# Reading a TonB Surface Through an Antibody's Side Chains

What does a mixed surface ask of the antibody that covers it? The target here is the energy transducer TonB from Runella zeae, a member of the family that passes inner-membrane energy to outer-membrane transporters. Its site offers greasy and aromatic patches (Phe41, Val42, Val50, Tyr51, Leu106, Pro108), neutral polar groups (Ser47, Asn54, Asn55), and charges of both signs (Glu82, Glu98, Glu99, Arg57, Arg102). A binder has to satisfy all three kinds of chemistry at once.

The binder is an antibody Fv with two chains, VH and VL. Residues are numbered sequentially along each chain shown. Every structure and every effect described here is computed by a prediction model, and none has been tested by experiment.

Target sequence: MNSSFSKLFFLGLFVAYFGTIMRCLSQTEMVFLRVETPPQFVGGQDSLTVYLKNNLRYPTQAYQAKITGKVMVRFVVGSNGEISKSEIISGIGYGCDEEALRVVTLFPKWVPGRQSGKNVAVQQILPIEFALD

Starting design: VH: QVQLQQSRAELARPGASVKMSCKASGYNFIYVNMQWVKQRPGQALEWIGYIAPYFDSTKNNQKFKDKATLTADKSSSTAYMQLSSLTSDDSAVYYCARYYLEYEYWGQGTTLTVSS VL: DIVLTQSPAILSVTPGDSVSLSCRASQSISSTLHWYQQRSHESPRLLITYASSRASGIPSRFSGNGSGTDFTLNINSVETEDFGMYFCQQEKSLPFTFGGGTKLEIK

The predicted pose of the binder on its target:
């Protein structure tokens, strides 16, 4: 059995540790890599495809040079569904990388990922395709 | 042809609210985000935010979070912006705008004058 | 917020002159910088995207360059329809922001 001093000391450390975690969470969320239920664009993959088709701006220099391909963008879907921390993993240049970041930054809220009955922040990697019709 | 037709100039008193419109034609309004921009006389443009009409979802510049409310009526292809608790600082021209491929389309602007 | 500082505030020129307008960002925005023209009583008009790409229908006398924090809009042989305001805009991070503008006016 722990002594009264040990219990008070342990509780004090736990409270201080928990308080530090809560402060960190208010500044930056804990970000999961794998979850029970992944985040989703509202309406699922089909809606995401339609959204990108209608809201992705083809950079003029890429369009004129007939540049096509996929830009791989990493971002976080927050526990509130908001998008943050977007960055290019793999690009194709000609302004497409910047446009892919712009469109991801402007995403409407996603359905957040879930873990153990709670909404959680989750990292996503999404290919943004530039294609010519 | 893509067109963005904004509502006519507004005159309002301090403390009032106004709701201005941006009617879209020539494209599928539902799936395309609509941006809103403010320009005070002799000053820089300010990005207010956008609305994604299909999702009825908005993203606002924090500066305008409690000032501007963005909505859309999908059946009439019209985006709306309501400005509340008006002050003289809200006197400006307000634009709606959208992108399509390499093109950018702007409304003609709605002038709001707030006078005591 | 990323602050864009444009200089000069006013640029008085004669048609036929060539000019350069500056836009400096408070932190790196890569090449995610756009240039707009606004003639008196008109909506903004997109001139240059991604620092250097002319938008569709923009005359070749307009060109842009720069990356990171320092950007330039060049106008070769200014024409009478070019007088008005010029703004830069960044779309690197929210909130998107505009520069204060450069007024190009007839001398």
């Amino acid at each position: 059995m722990n002594s009264s001093f040990s219990k008070l000391f342990f509780l004090g450390l736990f409270v201080a540790y928990f308080g530090t975690i809560m402060r960190c969470l208010s500044q930056t969320e804990m970000v999961f890599l794998r979850v029970e239920t992944p985040p989703q664009f509202v309406g699922g993959q089909d809606s995401l495809t339609v959204y990108l088709k209608n809201n992705l701006r083809y950079p003029t220099q890429a369009y004129q040079a007939k540049i096509t391909g996929k830009v791989m963008v990493r971002f976080v879907v927050g526990s509130n569904g908001e998008i943050s921390k977007s960055e290019i993993i793999s690009g194709i240049g000609y302004g497409c990388d910047e446009e892919a970041l712009r469109v991801v930054t402007l995403f409407p809220k996603w359905v957040p990922g879930r873990q153990s009955g709670k909404n959680v922040a989750v990292q996503q990697i999404l290919p943004i395709e530039f294609a010519l019709d | 042809q893509v067109q963005l037709q904004q509502s006519r100039a507004e005159l309002a008193r301090p403390g009032a609210s106004v709701k201005m419109s941006c009617k879209a034609s020539g494209y599928n309004f539902i799936y395309v985000n609509m941006q809103w921009v403010k320009q005070r006389p002799g000053q820089a443009l300010e990005w207010i935010g956008y609305i994604a009409p299909y999702f009825d979802s908005t993203k606002n510049n924090q500066k305008f979070k409690d000032k501007a409310t963005l909505t859309a009526d999908k059946s009439s292809s019209t985006a709306y912006m309501q400005l509340s608790s008006l002050t003289s600082d809200d006197s400006a021209v307000y634009y709606c705008a959208r992108y399509y491929l390499e093109y950018e389309y702007w409304g003609q602007g709605t002038t709001l004058t707030v006078s005591s | 917020d990323i602050v864009l500082t444009q200089s000069p505030a006013i640029l008085s020129v004669t048609p036929g002159d060539s000019v350069s307008l500056s836009c400096r960002a408070s932190q790196s925005i890569s090449s995610t910088l756009h240039w707009y023209q606004q003639r008196s009583h008109e909506s903004p008009r997109l001139l240059i995207t991604y620092a250097s790409s002319r938008a569709s229908g923009i005359p070749s006398r307009f060109s842009g360059n720069g990356s990171g924090t320092d950007f330039t809009l060049n106008i070769n042989s200014v024409e009478t329809e070019d007088f008005g305001m010029y703004f830069c805009q960044q779309e690197k991070s929210l909130p998107f922001t505009f520069g204060g503008g450069t007024k190009l006016e007839i001398k």

The starting design is the first template. Each new design is compared with the current template and replaces it only if it is predicted to do better.

## 1. Tyr99Leu in VH, Thr49Leu and Ser56Asp in VL

Problem: Do Tyr99Leu in the third VH loop, and Thr49Leu and Ser56Asp in and beside the second VL loop, make this a better binder?

Solution: No, the prediction is a worse one, and the template stays. In the template, Tyr99 lies against the target's Arg57 and Arg102, while VL Thr49 and Ser56 sit at the edge, close to the target's Thr60. The model gives no trustworthy placement for the three new side chains, so their contacts can't be compared. With three replacements together, the cause stays open.

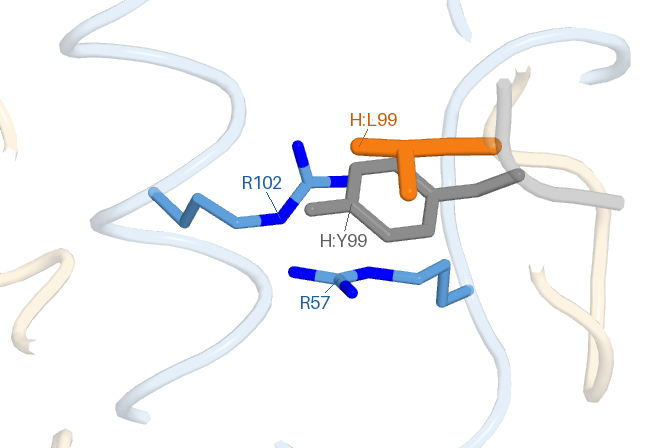
Close-up of Tyr99Leu in VH, with the old side chain in gray, the new one in orange, and the target's Arg57 and Arg102 in blue. These views use one predicted model apiece and draw its polar contacts as dashes; some don't hold up in repeat predictions, and the text doesn't count them.

## 2. Tyr50Trp in VH, Arg54Gln in VL

Problem: Predict the consequence of Tyr50Trp in the second VH loop, combined with Arg54Gln in the second VL loop, for target engagement.

Solution: Probably much weaker engagement; the template is kept. VH Tyr50 packs on the target's Leu106 and hydrogen-bonds to its backbone. VL Arg54 only grazes Thr60. The new side chains again have no reliable modelled position. One inference is that the bulkier Trp is hard to fit where Tyr sat, but Arg54Gln may share the blame.

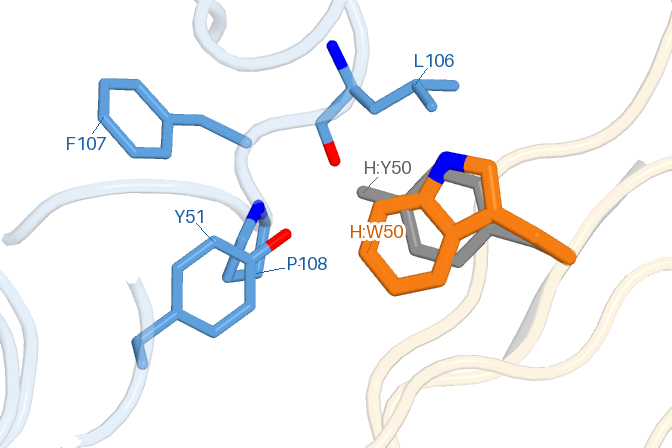
Close-up of Tyr50Trp in VH, with the target's Tyr51, Leu106, Phe107 and Pro108.

## 3. Val32Ser and Tyr100Gly in VH, Thr32Ser in VL

Problem: If the binder carried Val32Ser and Tyr100Gly in VH and Thr32Ser in VL, would its binding to the target get stronger?

Solution: Yes, it is predicted to get stronger, and this design becomes the template. VH Ser32 keeps the light touch Val32 had on the target's Asn54 and Asn55. Gly100, where Tyr100 had no steady contact, comes near Arg57. VL Ser32 touches Glu98 more lightly than Thr32 did. Nearby, VH Asn28 now packs on Asn54, and VH Tyr31 packs on and hydrogen-bonds to Ser47, while VH Leu101 loses a backbone hydrogen bond with Tyr58. A small polar Ser plausibly suits the two asparagines better than Val, though the three replacements can't be separated.

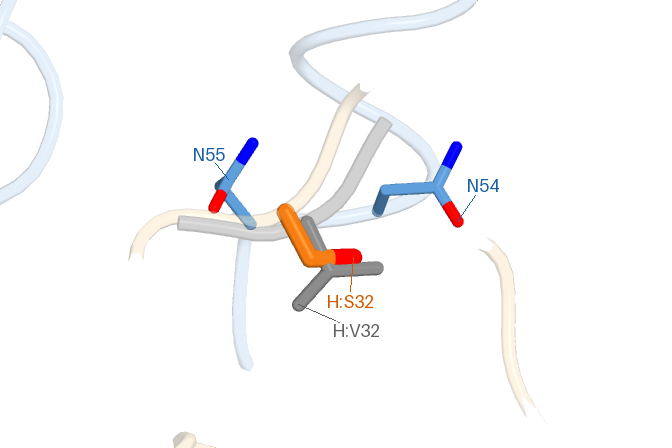
Close-up of Val32Ser in VH, with the target's Asn54 and Asn55.

## 4. Tyr99Pro in VH

Problem: How is binding affected by Tyr99Pro in the third VH loop?

Solution: Positively, according to the prediction, and the replacement is carried forward. The contacts don't explain it. Tyr99 packs on the target's Arg57 and Arg102, whereas Pro99 only brushes Arg57. Elsewhere, VH Tyr31 loses its hydrogen bond to Ser47, VH Tyr50 loses the one to the backbone of Leu106, and VH Leu101 no longer packs on Tyr58. Proline does restrict a backbone, so a steadier loop is a possible reason. This is the only change, so the gain belongs to it.

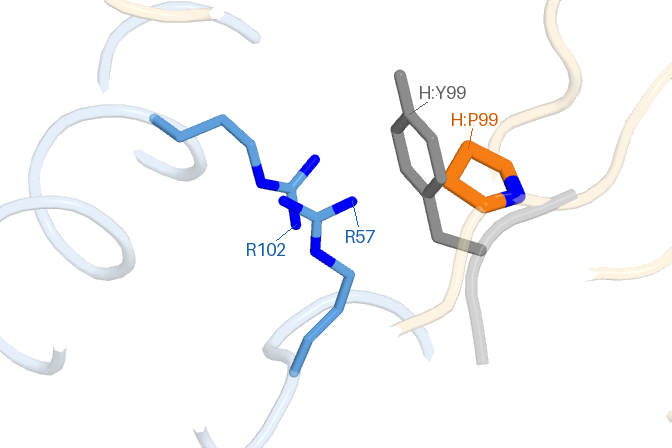
Close-up of Tyr99Pro in VH, with the target's Arg57 and Arg102.

## 5. His34Phe in VL

Problem: Would the His34Phe variant, changed in the first VL loop, bind the target better or worse than the template?

Solution: Much worse than the template, by prediction, so it is set aside. His34 sits lightly beside the target's Arg57. Phe34 packs more fully on that same residue, and VH Tyr50 even regains its hydrogen bond to the backbone of Leu106. More contact does not mean a better score here. A likely reason is that Phe swaps a polar ring for a nonpolar one that can't hydrogen-bond beside a charged arginine.

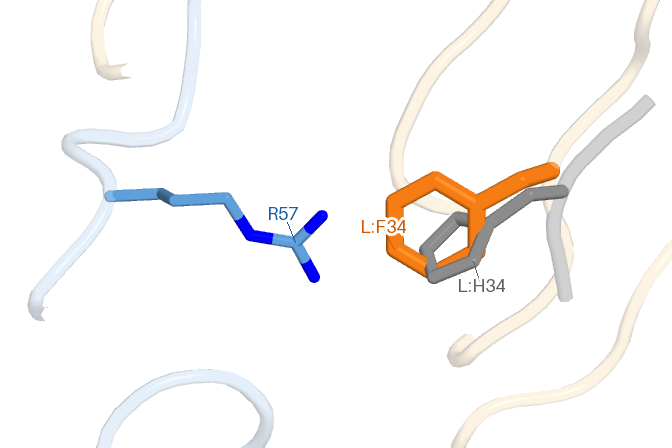
Close-up of His34Phe in VL, with the target's Arg57.

## 6. Asn28Asp and Phe55Leu in VH, Ser32Arg in VL

Problem: Do Asn28Asp and Phe55Leu in VH, with Ser32Arg in VL, make this binder a better binder?

Solution: No, a far worse one is predicted, and the template stands. VH Phe55 packs on the target's Phe41, Val42, Tyr51 and Pro108; Leu55 keeps only Val42 and Pro108. VH Asp28 still packs on Asn54, as Asn28 did. VL Arg32 gains plenty, packing on Glu98 and Leu101 and hydrogen-bonding to Thr105, yet the design still falls. The smaller, non-aromatic Leu may be a poor match for the aromatic patch, but no single replacement can be held responsible.

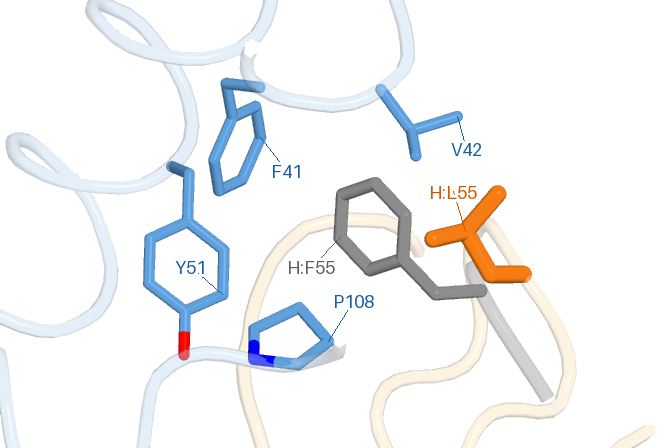
Close-up of Phe55Leu in VH, with the target's Phe41, Val42, Tyr51 and Pro108.

## 7. Asn33Gln and Phe55Ile in VH, Ser53Asn in VL

Problem: Predict the consequence of Asn33Gln and Phe55Ile in VH, together with Ser53Asn in VL, for target engagement.

Solution: Probably far weaker engagement, so nothing is carried forward. VH Asn33 hydrogen-bonds to the target's Tyr51 and, through its backbone, to Asn55. Gln33 keeps both and adds contacts with Asn55 and Leu106. VL Asn53 packs on Gln61, which Ser53 only grazed. VH Ile55, however, no longer reaches Phe41 or Tyr51. Losing the aromatic ring at 55 is a plausible cost, though the longer Gln33 may contribute too.

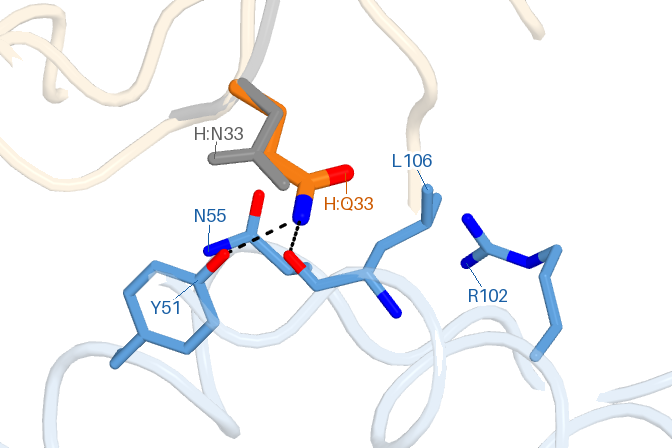
Close-up of Asn33Gln in VH, with the target's Tyr51, Asn55, Arg102 and Leu106.

## 8. Tyr31Asn in VH, His34Gln in VL

Problem: If the binder carried Tyr31Asn in the first VH loop and His34Gln in the first VL loop, would its binding to the target get stronger?

Solution: No, it is predicted to weaken greatly instead, and the template remains. VH Asn31 shows the same listed contacts as Tyr31: packing on the target's Val50 and Asn54, and a backbone hydrogen bond to Asn55. VL Gln34 loses the light touch His34 had on Arg57. Asn is smaller than Tyr and has no ring, so it may cover this patch less well, but the paired change leaves that unproven.

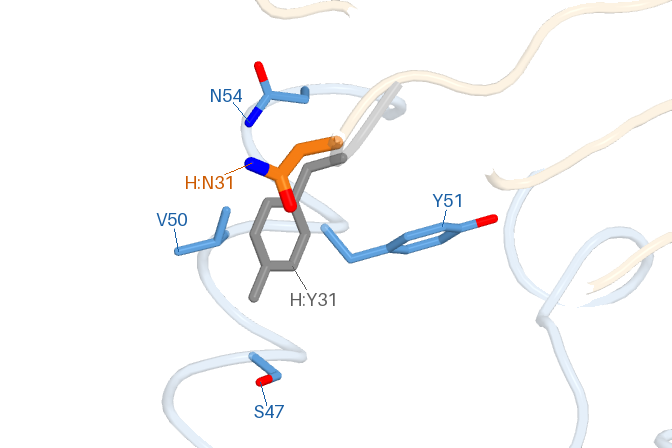
Close-up of Tyr31Asn in VH, with the target's Ser47, Val50, Tyr51 and Asn54.

## 9. Asn33Asp in VH

Problem: How is binding affected by Asn33Asp in the first VH loop?

Solution: Negatively, the model predicts, and the template keeps Asn33. Asp33 holds on to both hydrogen bonds, to the target's Tyr51 and through its backbone to Asn55, and packs on both residues. What changes is charge. Asp normally carries a negative one, and placing it against neutral polar neighbors probably costs more than the neutral amide of Asn. No other replacement clouds this result.

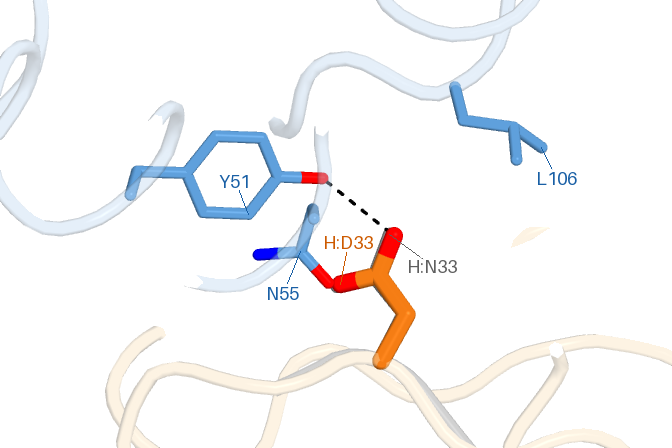
Close-up of Asn33Asp in VH, with the target's Tyr51, Asn55 and Leu106.

## 10. Ile30Ala in VH, Lys92Arg in VL

Problem: Would the variant with Ile30Ala in VH and Lys92Arg in VL bind the target better or worse than the template?

Solution: Better than the template, by prediction, and both replacements are carried forward. The contacts say little about why. VH residue 30 has no steady target contact as Ile or as Ala. VL Arg92 packs on the target's Leu101 just as Lys92 did, and it keeps the positive charge. The gain belongs to the pair.

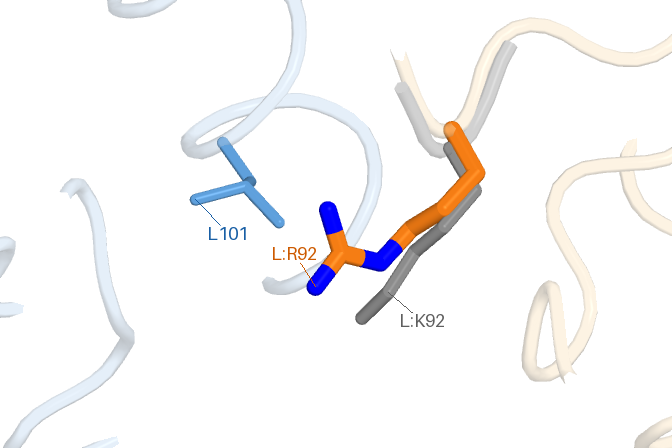
Close-up of Lys92Arg in VL, with the target's Leu101.

## 11. Asn28Tyr in VH, Ser30Lys in VL

Problem: Do Asn28Tyr in VH and Ser30Lys in VL make this binder a better binder?

Solution: No, the prediction is that it's no different, and the template is unchanged. VH Tyr28 packs on the target's Val50 as well as Asn54, which was Asn28's only partner. VL Lys30 gives up the hydrogen bond Ser30 made to Glu98 and merely grazes it, despite the opposite charge. The gain on one chain and the loss on the other may cancel out.

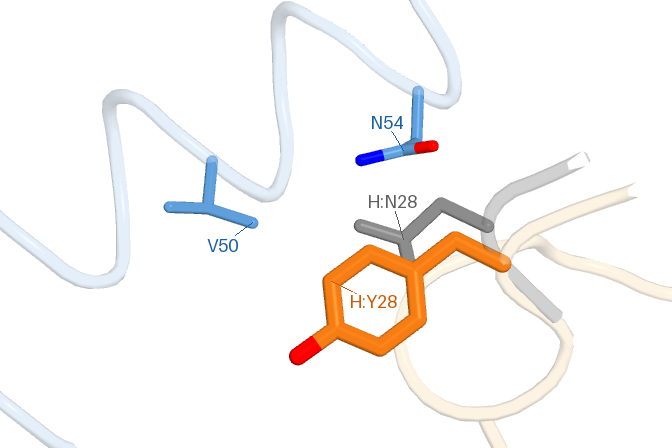
Close-up of Asn28Tyr in VH, with the target's Val50 and Asn54.

## 12. Ser32Val, Pro99Tyr and Gly100Tyr in VH

Problem: Predict the consequence of Ser32Val, Pro99Tyr and Gly100Tyr, all in VH, for target engagement.

Solution: Probably far weaker engagement, so the template holds. Val32 touches the target's Asn54 and Asn55 as lightly as Ser32 did. Tyr99 packs on Arg57, which Pro99 only brushed, while Tyr100 loses Gly100's slight touch there. Around them, VH Asn28 no longer packs on Asn54, VH Tyr31 leaves Tyr51, and VH Asn33 leaves Asn55. Two bulky rings in the third loop may disturb its neighbors, but the three changes can't be told apart.

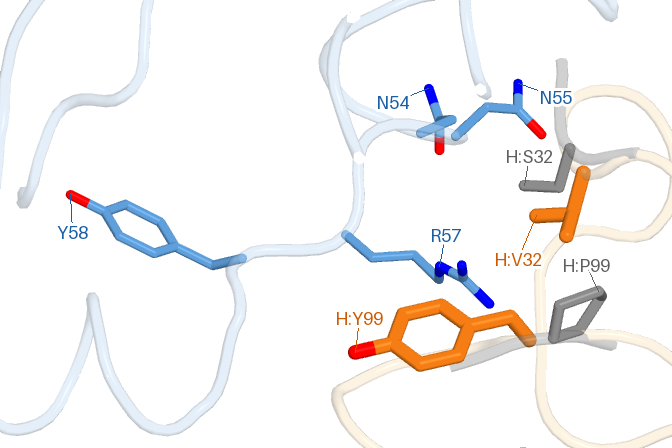
Close-up of Pro99Tyr and Ser32Val in VH, with the target's Asn54, Asn55, Arg57 and Tyr58.

## 13. Ser57Val and Leu101Tyr in VH

Problem: If the binder carried Ser57Val and Leu101Tyr in VH, would its binding to the target get stronger?

Solution: No, it is predicted to weaken sharply instead, and the template stays. VH Leu101 packs on the target's Arg57 and Pro59; Tyr101 only skims Arg57. Val57 still packs on Pro108, as Ser57 did. VH Phe55 loses Pro108, and VH Lys59 loses its packing on Leu106 while gaining a hydrogen bond to the backbone of Thr105. The larger Tyr perhaps fits poorly in Leu101's place, although Ser57Val may matter as well.

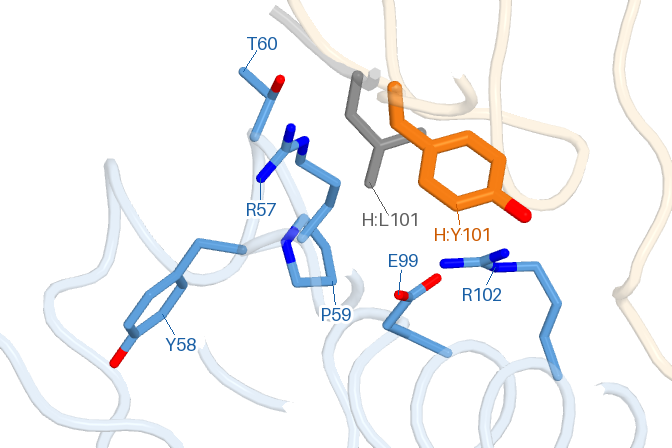
Close-up of Leu101Tyr in VH, with the target's Arg57, Tyr58, Pro59, Thr60, Glu99 and Arg102.

## 14. Ala52Pro and Phe55Trp in VH

Problem: How is binding affected by Ala52Pro and Phe55Trp, both in the second VH loop?

Solution: Positively, by prediction, and this design becomes the template. Trp55 packs on the target's Phe41, Val50, Tyr51 and Pro108 and hydrogen-bonds to Ser47; it gives up Phe55's contact with Val42. Pro52 lightly touches Tyr51 and Pro108, where Ala52 had no steady contact. VH Asn33 gains a side-chain hydrogen bond to Asn55, and VH Ser57 gains one to the backbone of Lys109. Trp is a large aromatic that can also hydrogen-bond, which plausibly suits this mixed patch, but Ala52Pro shares the credit.

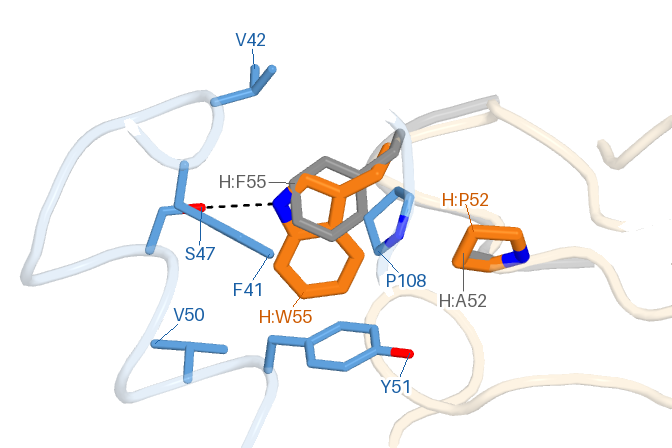
Close-up of Phe55Trp and Ala52Pro in VH, with the target's Phe41, Val42, Ser47, Val50, Tyr51 and Pro108.

## The best design

This last template is the best design overall, predicted to bind far better than the starting one.

Final design: VH: QVQLQQSRAELARPGASVKMSCKASGYNFAYSNMQWVKQRPGQALEWIGYIPPYWDSTKNNQKFKDKATLTADKSSSTAYMQLSSLTSDDSAVYYCARPGLEYEYWGQGTTLTVSS VL: DIVLTQSPAILSVTPGDSVSLSCRASQSISSSLHWYQQRSHESPRLLITYASSRASGIPSRFSGNGSGTDFTLNINSVETEDFGMYFCQQERSLPFTFGGGTKLEIK

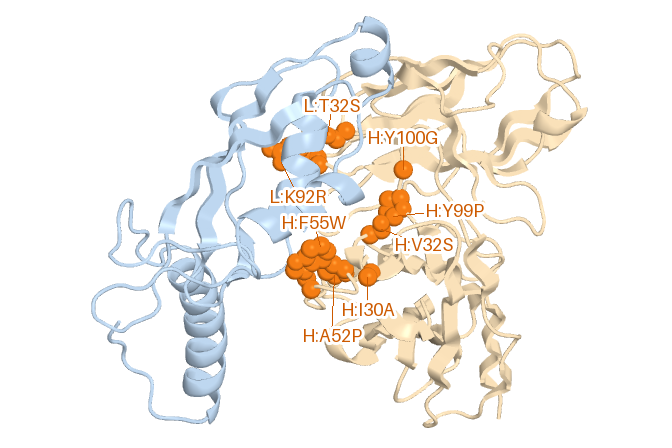
The whole final complex, with the target in pale blue, the binder in pale orange, and the side chains that differ from the start as orange spheres.

## What this target wants from a binder

The predictions favor a broad aromatic at VH 55, facing the target's Phe41, Tyr51 and Pro108. Trp appears in a design that gains, while Leu and Ile appear in designs that fall far, always with other changes alongside. VH 33 wants a neutral Asn beside Tyr51 and Asn55: Asp alone weakens the prediction, and Gln does no better in company. Tyr at VH 31 and VH 50, and Leu at VH 101, look worth keeping, though each was tested only in combination.

In the third VH loop, Pro99 helps on its own, while Leu or Tyr there appears only in designs that lose. At VL 34, His beside Arg57 is favored over Phe, clearly, and over Gln, less certainly.

Charge pairing frames the site. In the final model, VH Lys59 forms a salt bridge with the target's Glu82, and VL Glu91 forms one with Arg57. VL Tyr50 bonds to Arg57 and Glu99, and VL Ser30 and Ser31 bond to Glu98. These residues, apart from Ser30, were never replaced, so their value is inferred from contacts alone.

What to avoid is a negative charge at VH 33, a nonpolar ring at VL 34, and above all the habit of counting contacts: several designs gain them and are still predicted to bind worse.